Scientist: The site on mammalian barrier-to-autointegration factor-like protein mixes hydrophobic helix surface with charged side chains and exposed backbone. How does a nanobody cover the greasy parts while satisfying the polar ones?

The target sequence is: MDHMSPRLRAFLSEPIGEKDVAWVDGISHELAINLVTKGFNKAYVLLGQFLLMHKREAEFQKWLICCCGATEFEARECSNCLKEWCSCFL

The starting nanobody is: QVQLQESGGGLVQAGGSLRLSCAASGIAVSSARLAWYRQTPGKQRERIAIILTSGFTRYVDSVKGRFTISRDDAKNTMYLQMNSLIPEDTAVYYCNLRDESTDDEPDFWGRGTQVTVSS

Colleague: All structures and binding effects here are computed, and only experiments could confirm them. Numbering runs sequentially along each chain, without an antibody scheme.

Scientist: With the starting nanobody as the working design, does S54A lose or gain affinity?

Colleague: Neither, by prediction. Ser54 in CDR2 hydrogen-bonds to target Glu84, while alanine only grazes target Met4, so that bond seems dispensable here.

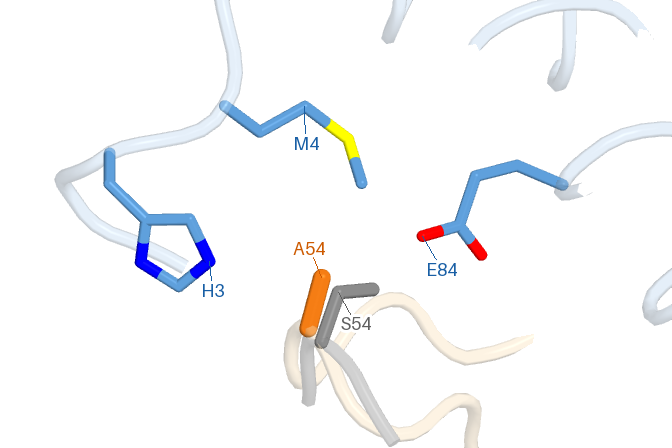
S54A is shown with the old side chain gray, the new one orange, and target His3, Met4 and Glu84 blue. These views use one predicted model apiece and draw its polar contacts as dashes; the text counts only contacts that most of the models share.

Scientist: Is G55Y+F56T likely to gain or lose affinity?

Colleague: It is predicted to lose heavily. In CDR2, Gly55 only brushes target Met1, but Phe56 rests against target Met4, Leu12 and Cys88. The variant has no reliable pose, and either mutation could be responsible.

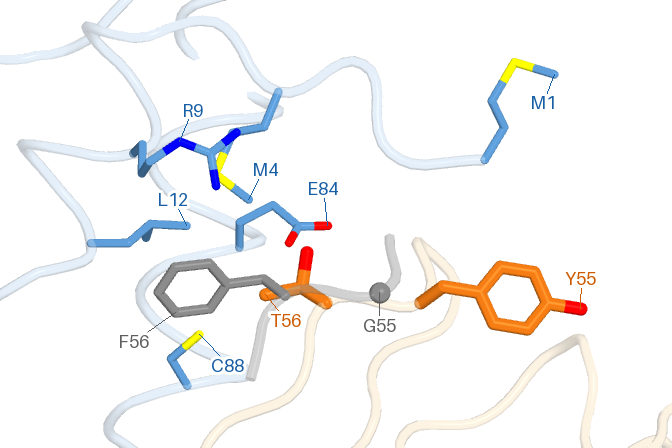
G55Y+F56T is shown with target Met1, Met4, Leu12 and Cys88.

Scientist: What does R58L+D103E do to affinity?

Colleague: It raises predicted affinity, and this becomes the working design. Arg58 in CDR2 hydrogen-bonds to the target's Ser13 backbone and contacts its Cys88 and Phe89; leucine keeps the Phe89 contact. In CDR3, Glu103 preserves aspartate's salt bridge to target Arg56.

Elsewhere, binder Phe56 reaches target Arg9, while binder Arg33 loses its bond to the target's Leu90 backbone and binder Glu105 its bridge to target Lys83. Leucine may suit the hydrophobic surface better, but neither mutation can be credited alone.

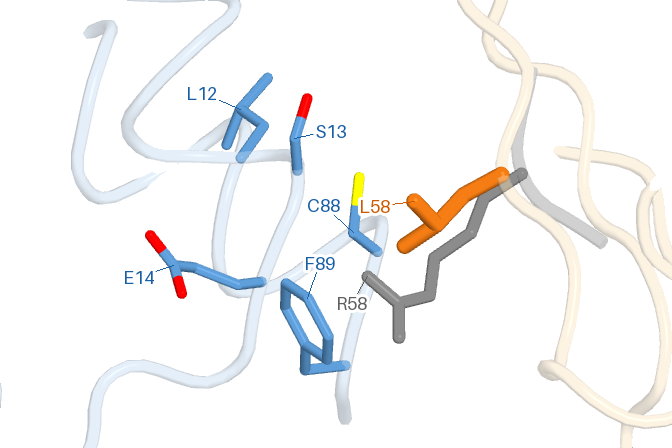
R58L is shown with target Ser13, Cys88 and Phe89.

Scientist: Is F56Q worth making?

Colleague: Probably not; binding is predicted to fall sharply. The ring lies against target Met4, Arg9, Leu12 and Cys88, and with glutamine no dependable pose emerges. A polar amide presumably cannot replace that broad nonpolar face.

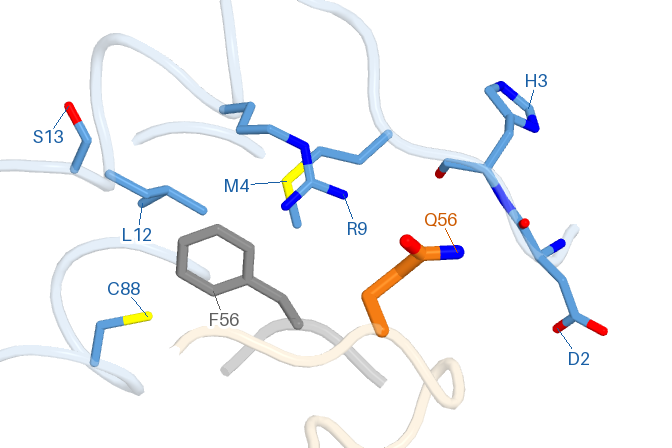
F56Q is shown with target Met4, Arg9, Leu12 and Cys88.

Scientist: Does the L58Y variant bind more tightly than the working design?

Colleague: No, less tightly, as modelled. Tyrosine keeps target Phe89 and adds Cys88, while binder Ser54 gains a bond to target Glu84. These added contacts don't explain the loss.

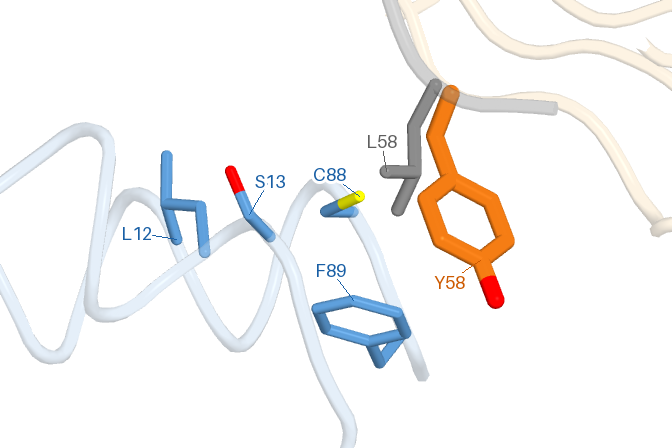
L58Y is shown with target Cys88 and Phe89.

Scientist: Would adopting L52I improve the binder?

Colleague: Yes, an improvement is predicted, and it joins R58L+D103E in the working design. Leu52 in CDR2 sits against target Ser87 and Cys88; isoleucine also reaches Glu84. Branching nearer the backbone may fit this helix better. Binder Ser54 gains a bond to target Glu84 and binder Glu103 settles against target Arg56, though binder Phe56 leaves target Arg9.

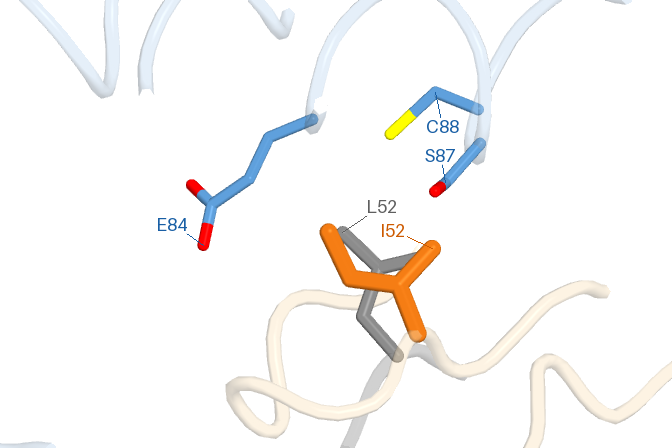
L52I is shown with target Glu84, Ser87 and Cys88.

Scientist: Does E100K lose or gain affinity against this working design?

Colleague: It loses much of its predicted affinity. Glu100 in CDR3 hydrogen-bonds to target Ser87, which lysine hardly reaches. Binder Arg33 also loses hold of that serine, and binder Ile52 of target Glu84. Lysine cannot accept a hydrogen bond as glutamate does, which may contribute.

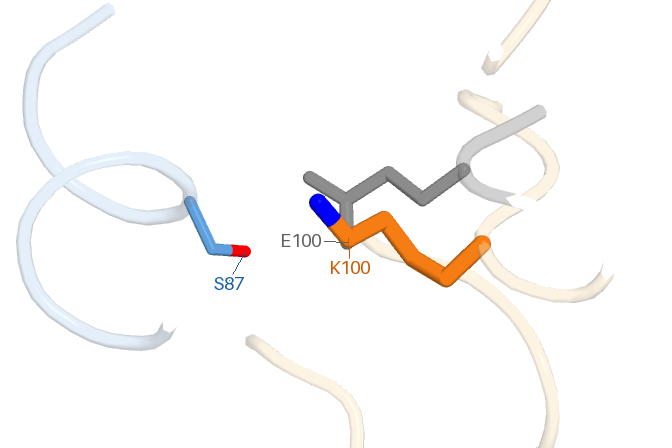
E100K is shown with target Ser87.

Scientist: How would you assess S54V+E100Y?

Colleague: A large loss of affinity is expected. Valine gives up serine's bond to target Glu84 and only skims Asp2, Met4 and Glu84 there. Tyr100 still bonds to target Ser87 and leans on it. Packing is lost between binder Leu58 and target Ser13, and between binder Glu103 and target Arg56. This trial cannot separate the mutations.

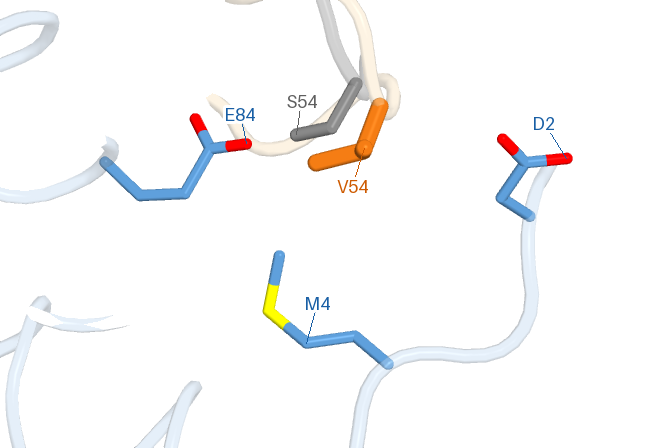
S54V is shown with target Asp2, Met4 and Glu84.

Scientist: What happens to affinity with I52T+E103D?

Colleague: Computed affinity drops steeply. Threonine hydrogen-bonds to target Glu84 but abandons isoleucine's contacts with Ser87 and Cys88. The shorter Asp103 still bridges to target Arg56 without packing against it. Lost close fit at either position may outweigh the new bond.

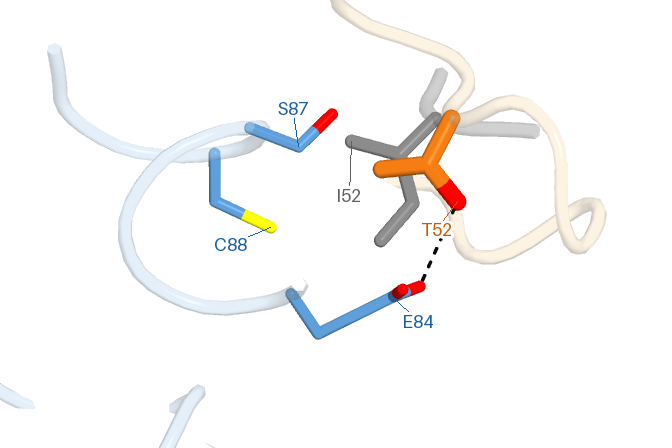
I52T is shown with target Glu84, Ser87 and Cys88.

Scientist: I'm thinking about G55P+L58P. Worth it?

Colleague: Probably not; predicted binding is far weaker. Gly55 has no lasting target contact, while Leu58 in the working design covers target Ser13, Cys88 and Phe89. The variant cannot be placed confidently, perhaps because the prolines distort CDR2.

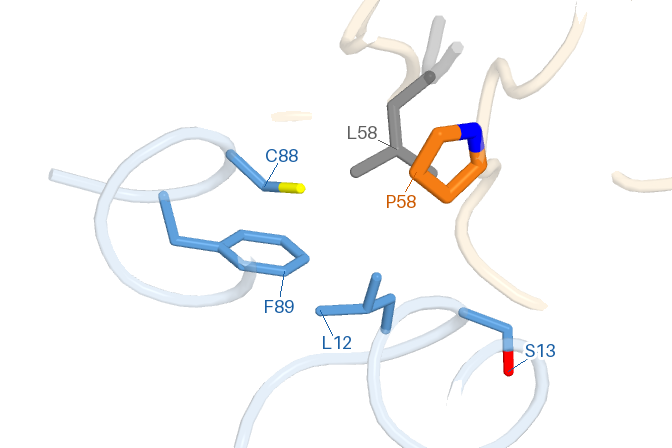
L58P is shown with target Ser13, Cys88 and Phe89.

Scientist: Does G55T+L58D bind more tightly?

Colleague: No, far less tightly by prediction, with no trustworthy pose. Aspartate would put a charge where leucine meets target Cys88 and Phe89, and threonine may restrict the loop at Gly55. Either could be costly.

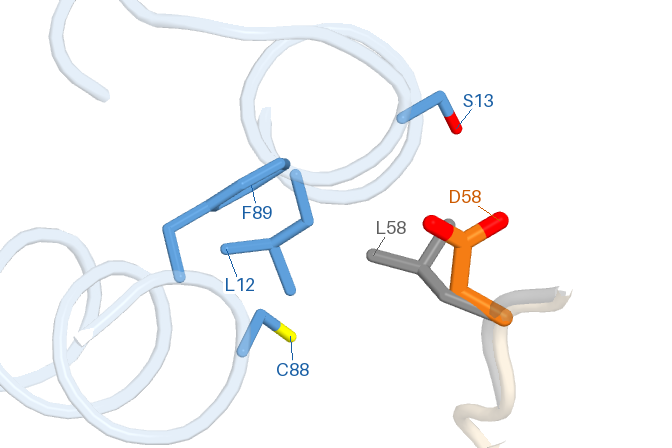
L58D, with the variant laid onto the earlier design's pose, is shown with target Cys88 and Phe89.

Scientist: Would switching to R33Y+F56L be an improvement?

Colleague: No, a major predicted setback, and the pose is uncertain. Arg33 in CDR1 lies against target Ser87 and bonds to its backbone, which tyrosine may not reproduce. Leucine offers less surface than Phe56 to target Met4, Leu12 and Cys88. The blame can't be divided.

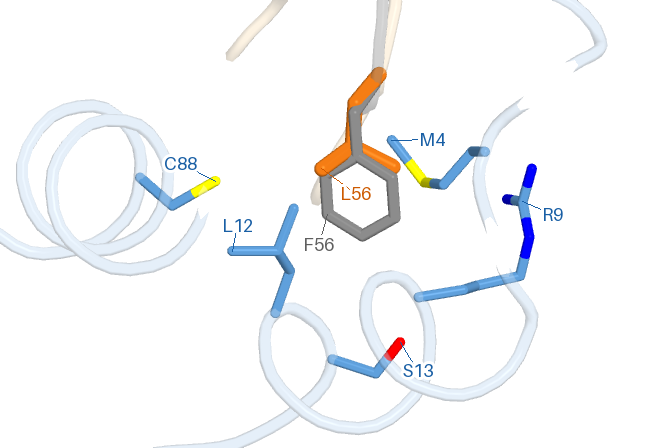
F56L, with the variant laid onto the earlier design's pose, is shown with target Met4, Leu12 and Cys88.

Scientist: Does E100S gain affinity or lose it?

Colleague: It loses a great deal, as computed. Serine makes no stable target contact, so the bond to target Ser87 goes, as does binder Glu103's packing on target Arg56. Though polar, serine is probably too short.

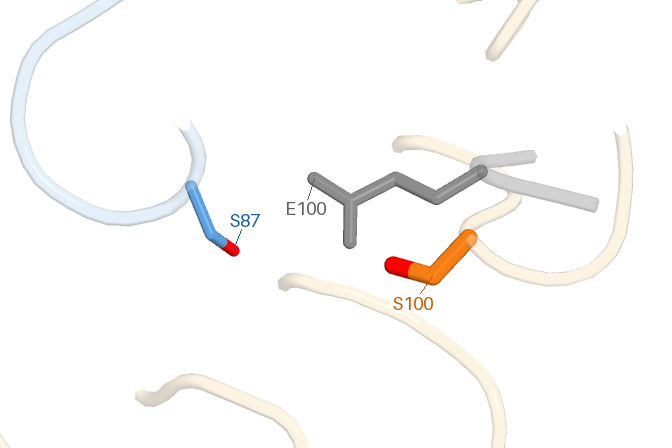
E100S is shown with target Ser87.

Scientist: Which way is R98F likely to move affinity?

Colleague: Far down, by prediction. Arg98 in CDR3 hydrogen-bonds to the backbone of target Leu90, at the chain's end. Phenylalanine's ring has no donor and finds no steady contact. Binder Arg33, Ser54 and Leu58 lose contacts too, suggesting that the arginine anchors the wider interface.

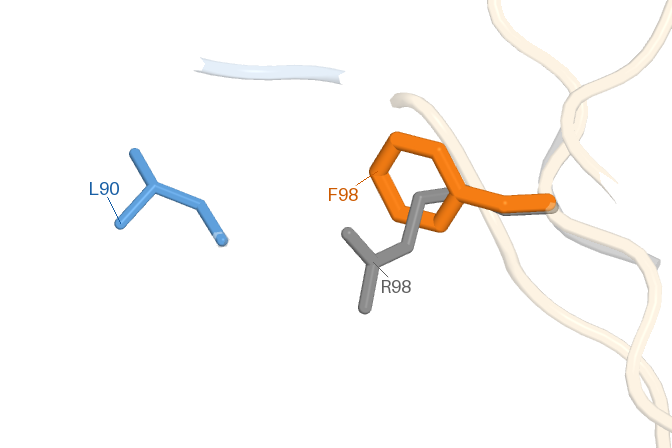
R98F is shown with target Leu90.

Scientist: What does I52R+F56S do to affinity?

Colleague: It greatly reduces modelled affinity and leaves no convincing pose. Both original side chains cover target Cys88. A long cation and a small hydroxyl probably dismantle that hydrophobic cover, though their separate effects are unknown.

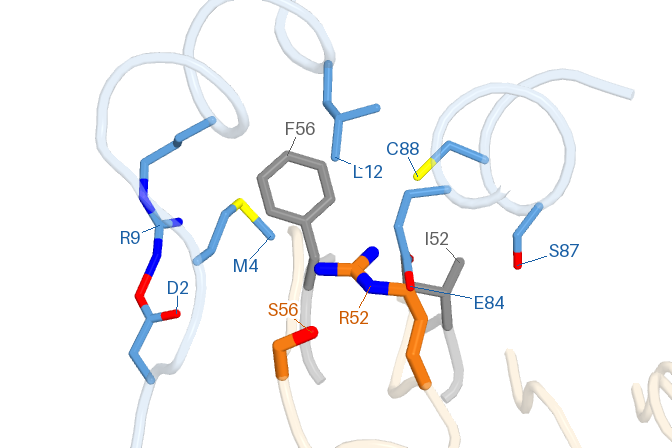
I52R+F56S is shown with target Met4, Leu12, Glu84, Ser87 and Cys88.

Scientist: Is E100Y worthwhile by itself?

Colleague: Probably not; a large fall in binding is predicted even without S54V. Here tyrosine touches target Ser87 without a hydrogen bond. Binder Arg33 shifts its backbone bond from target Ser87 to Leu90, and binder Ser54 and Glu103 lose contacts. Tyrosine fares poorly with or without the bond, so glutamate's charge or shape may matter too.

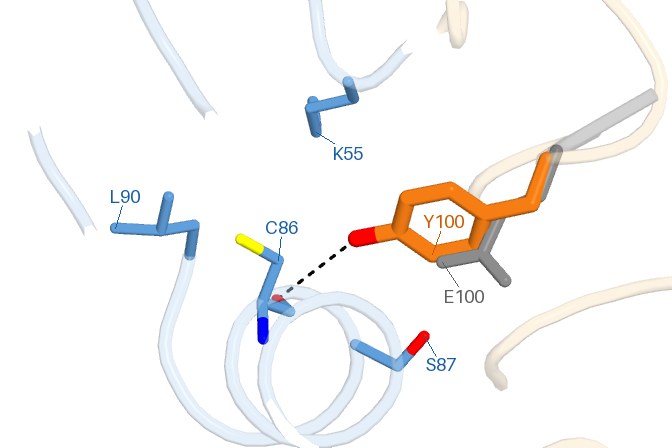
E100Y is shown with target Lys55, Cys86, Ser87 and Leu90.

Scientist: Does R98L+E105K bind more tightly than the working design?

Colleague: No, much less tightly, as predicted, and no pose is credible. Leucine cannot supply Arg98's bond to the target's Leu90 backbone. Glu105 in CDR3 forms a salt bridge with target Lys55, which lysine would probably repel. Both may contribute.

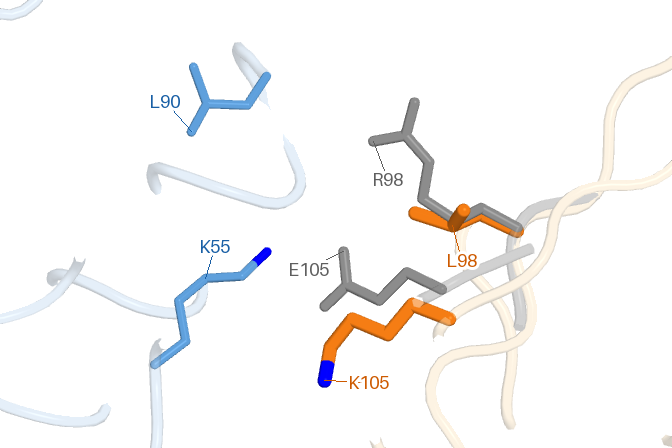
R98L+E105K, laid onto the earlier design's pose, is shown with target Lys55 and Leu90.

Scientist: Would swapping in G55W+L58K improve matters?

Colleague: No, a setback is predicted. Tryptophan, like Gly55, makes no persistent target contact. Lys58 keeps target Cys88 and Phe89 but loses Ser13, and binder Arg33 and Glu103 lose packing. Lysine's hydrocarbon stem may partly imitate leucine, but neither mutation is isolated.

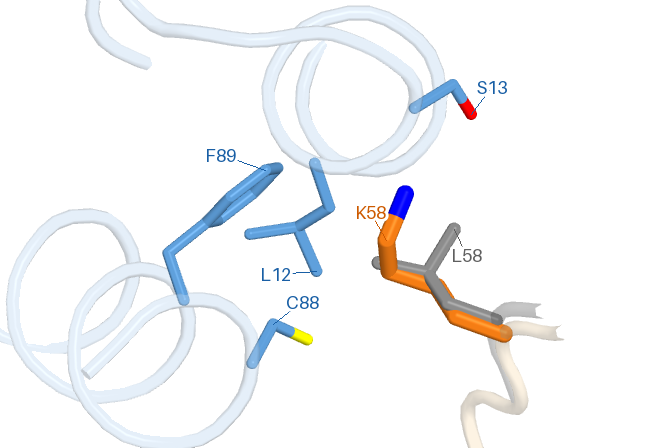
L58K is shown with target Ser13, Cys88 and Phe89.

Scientist: Which design is best overall?

Colleague: The one carrying L52I+R58L+D103E. It is predicted to bind far better than the start, with a confidently modelled interface.

Its sequence is: QVQLQESGGGLVQAGGSLRLSCAASGIAVSSARLAWYRQTPGKQRERIAIIITSGFTLYVDSVKGRFTISRDDAKNTMYLQMNSLIPEDTAVYYCNLRDESTEDEPDFWGRGTQVTVSS

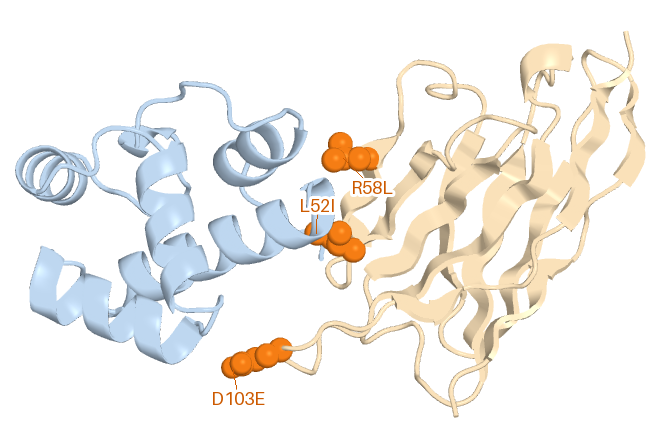
The final complex shows the target in pale blue and the binder in pale orange, with orange spheres for the side chains changed by L52I+R58L+D103E.

Scientist: What does this target want from a binder?

Colleague: The predictions favor hydrophobic CDR2 side chains around target Cys88: Ile50, Ile52 along the helix, aromatic Phe56 against target Met4 and Leu12, and Leu58 against target Phe89.

Around that patch they favor long polar side chains. Binder Arg33 and Glu100 hold target Ser87, while framework Arg47 and CDR3 Arg98 bond to the target's Leu90 backbone. Binder Glu103 and Glu105 pair with target Arg56 and Lys55, respectively. Binder Ser54 seems less important, at least in the starting design.

They disfavor polar replacements for binder Phe56, tyrosine at 58, and every tested replacement of Arg98 or Glu100. Polar residues at 52, proline or charge at 58, and changes to Arg33, Gly55 or Glu105 also look unfavorable, though that evidence comes only from combined mutations.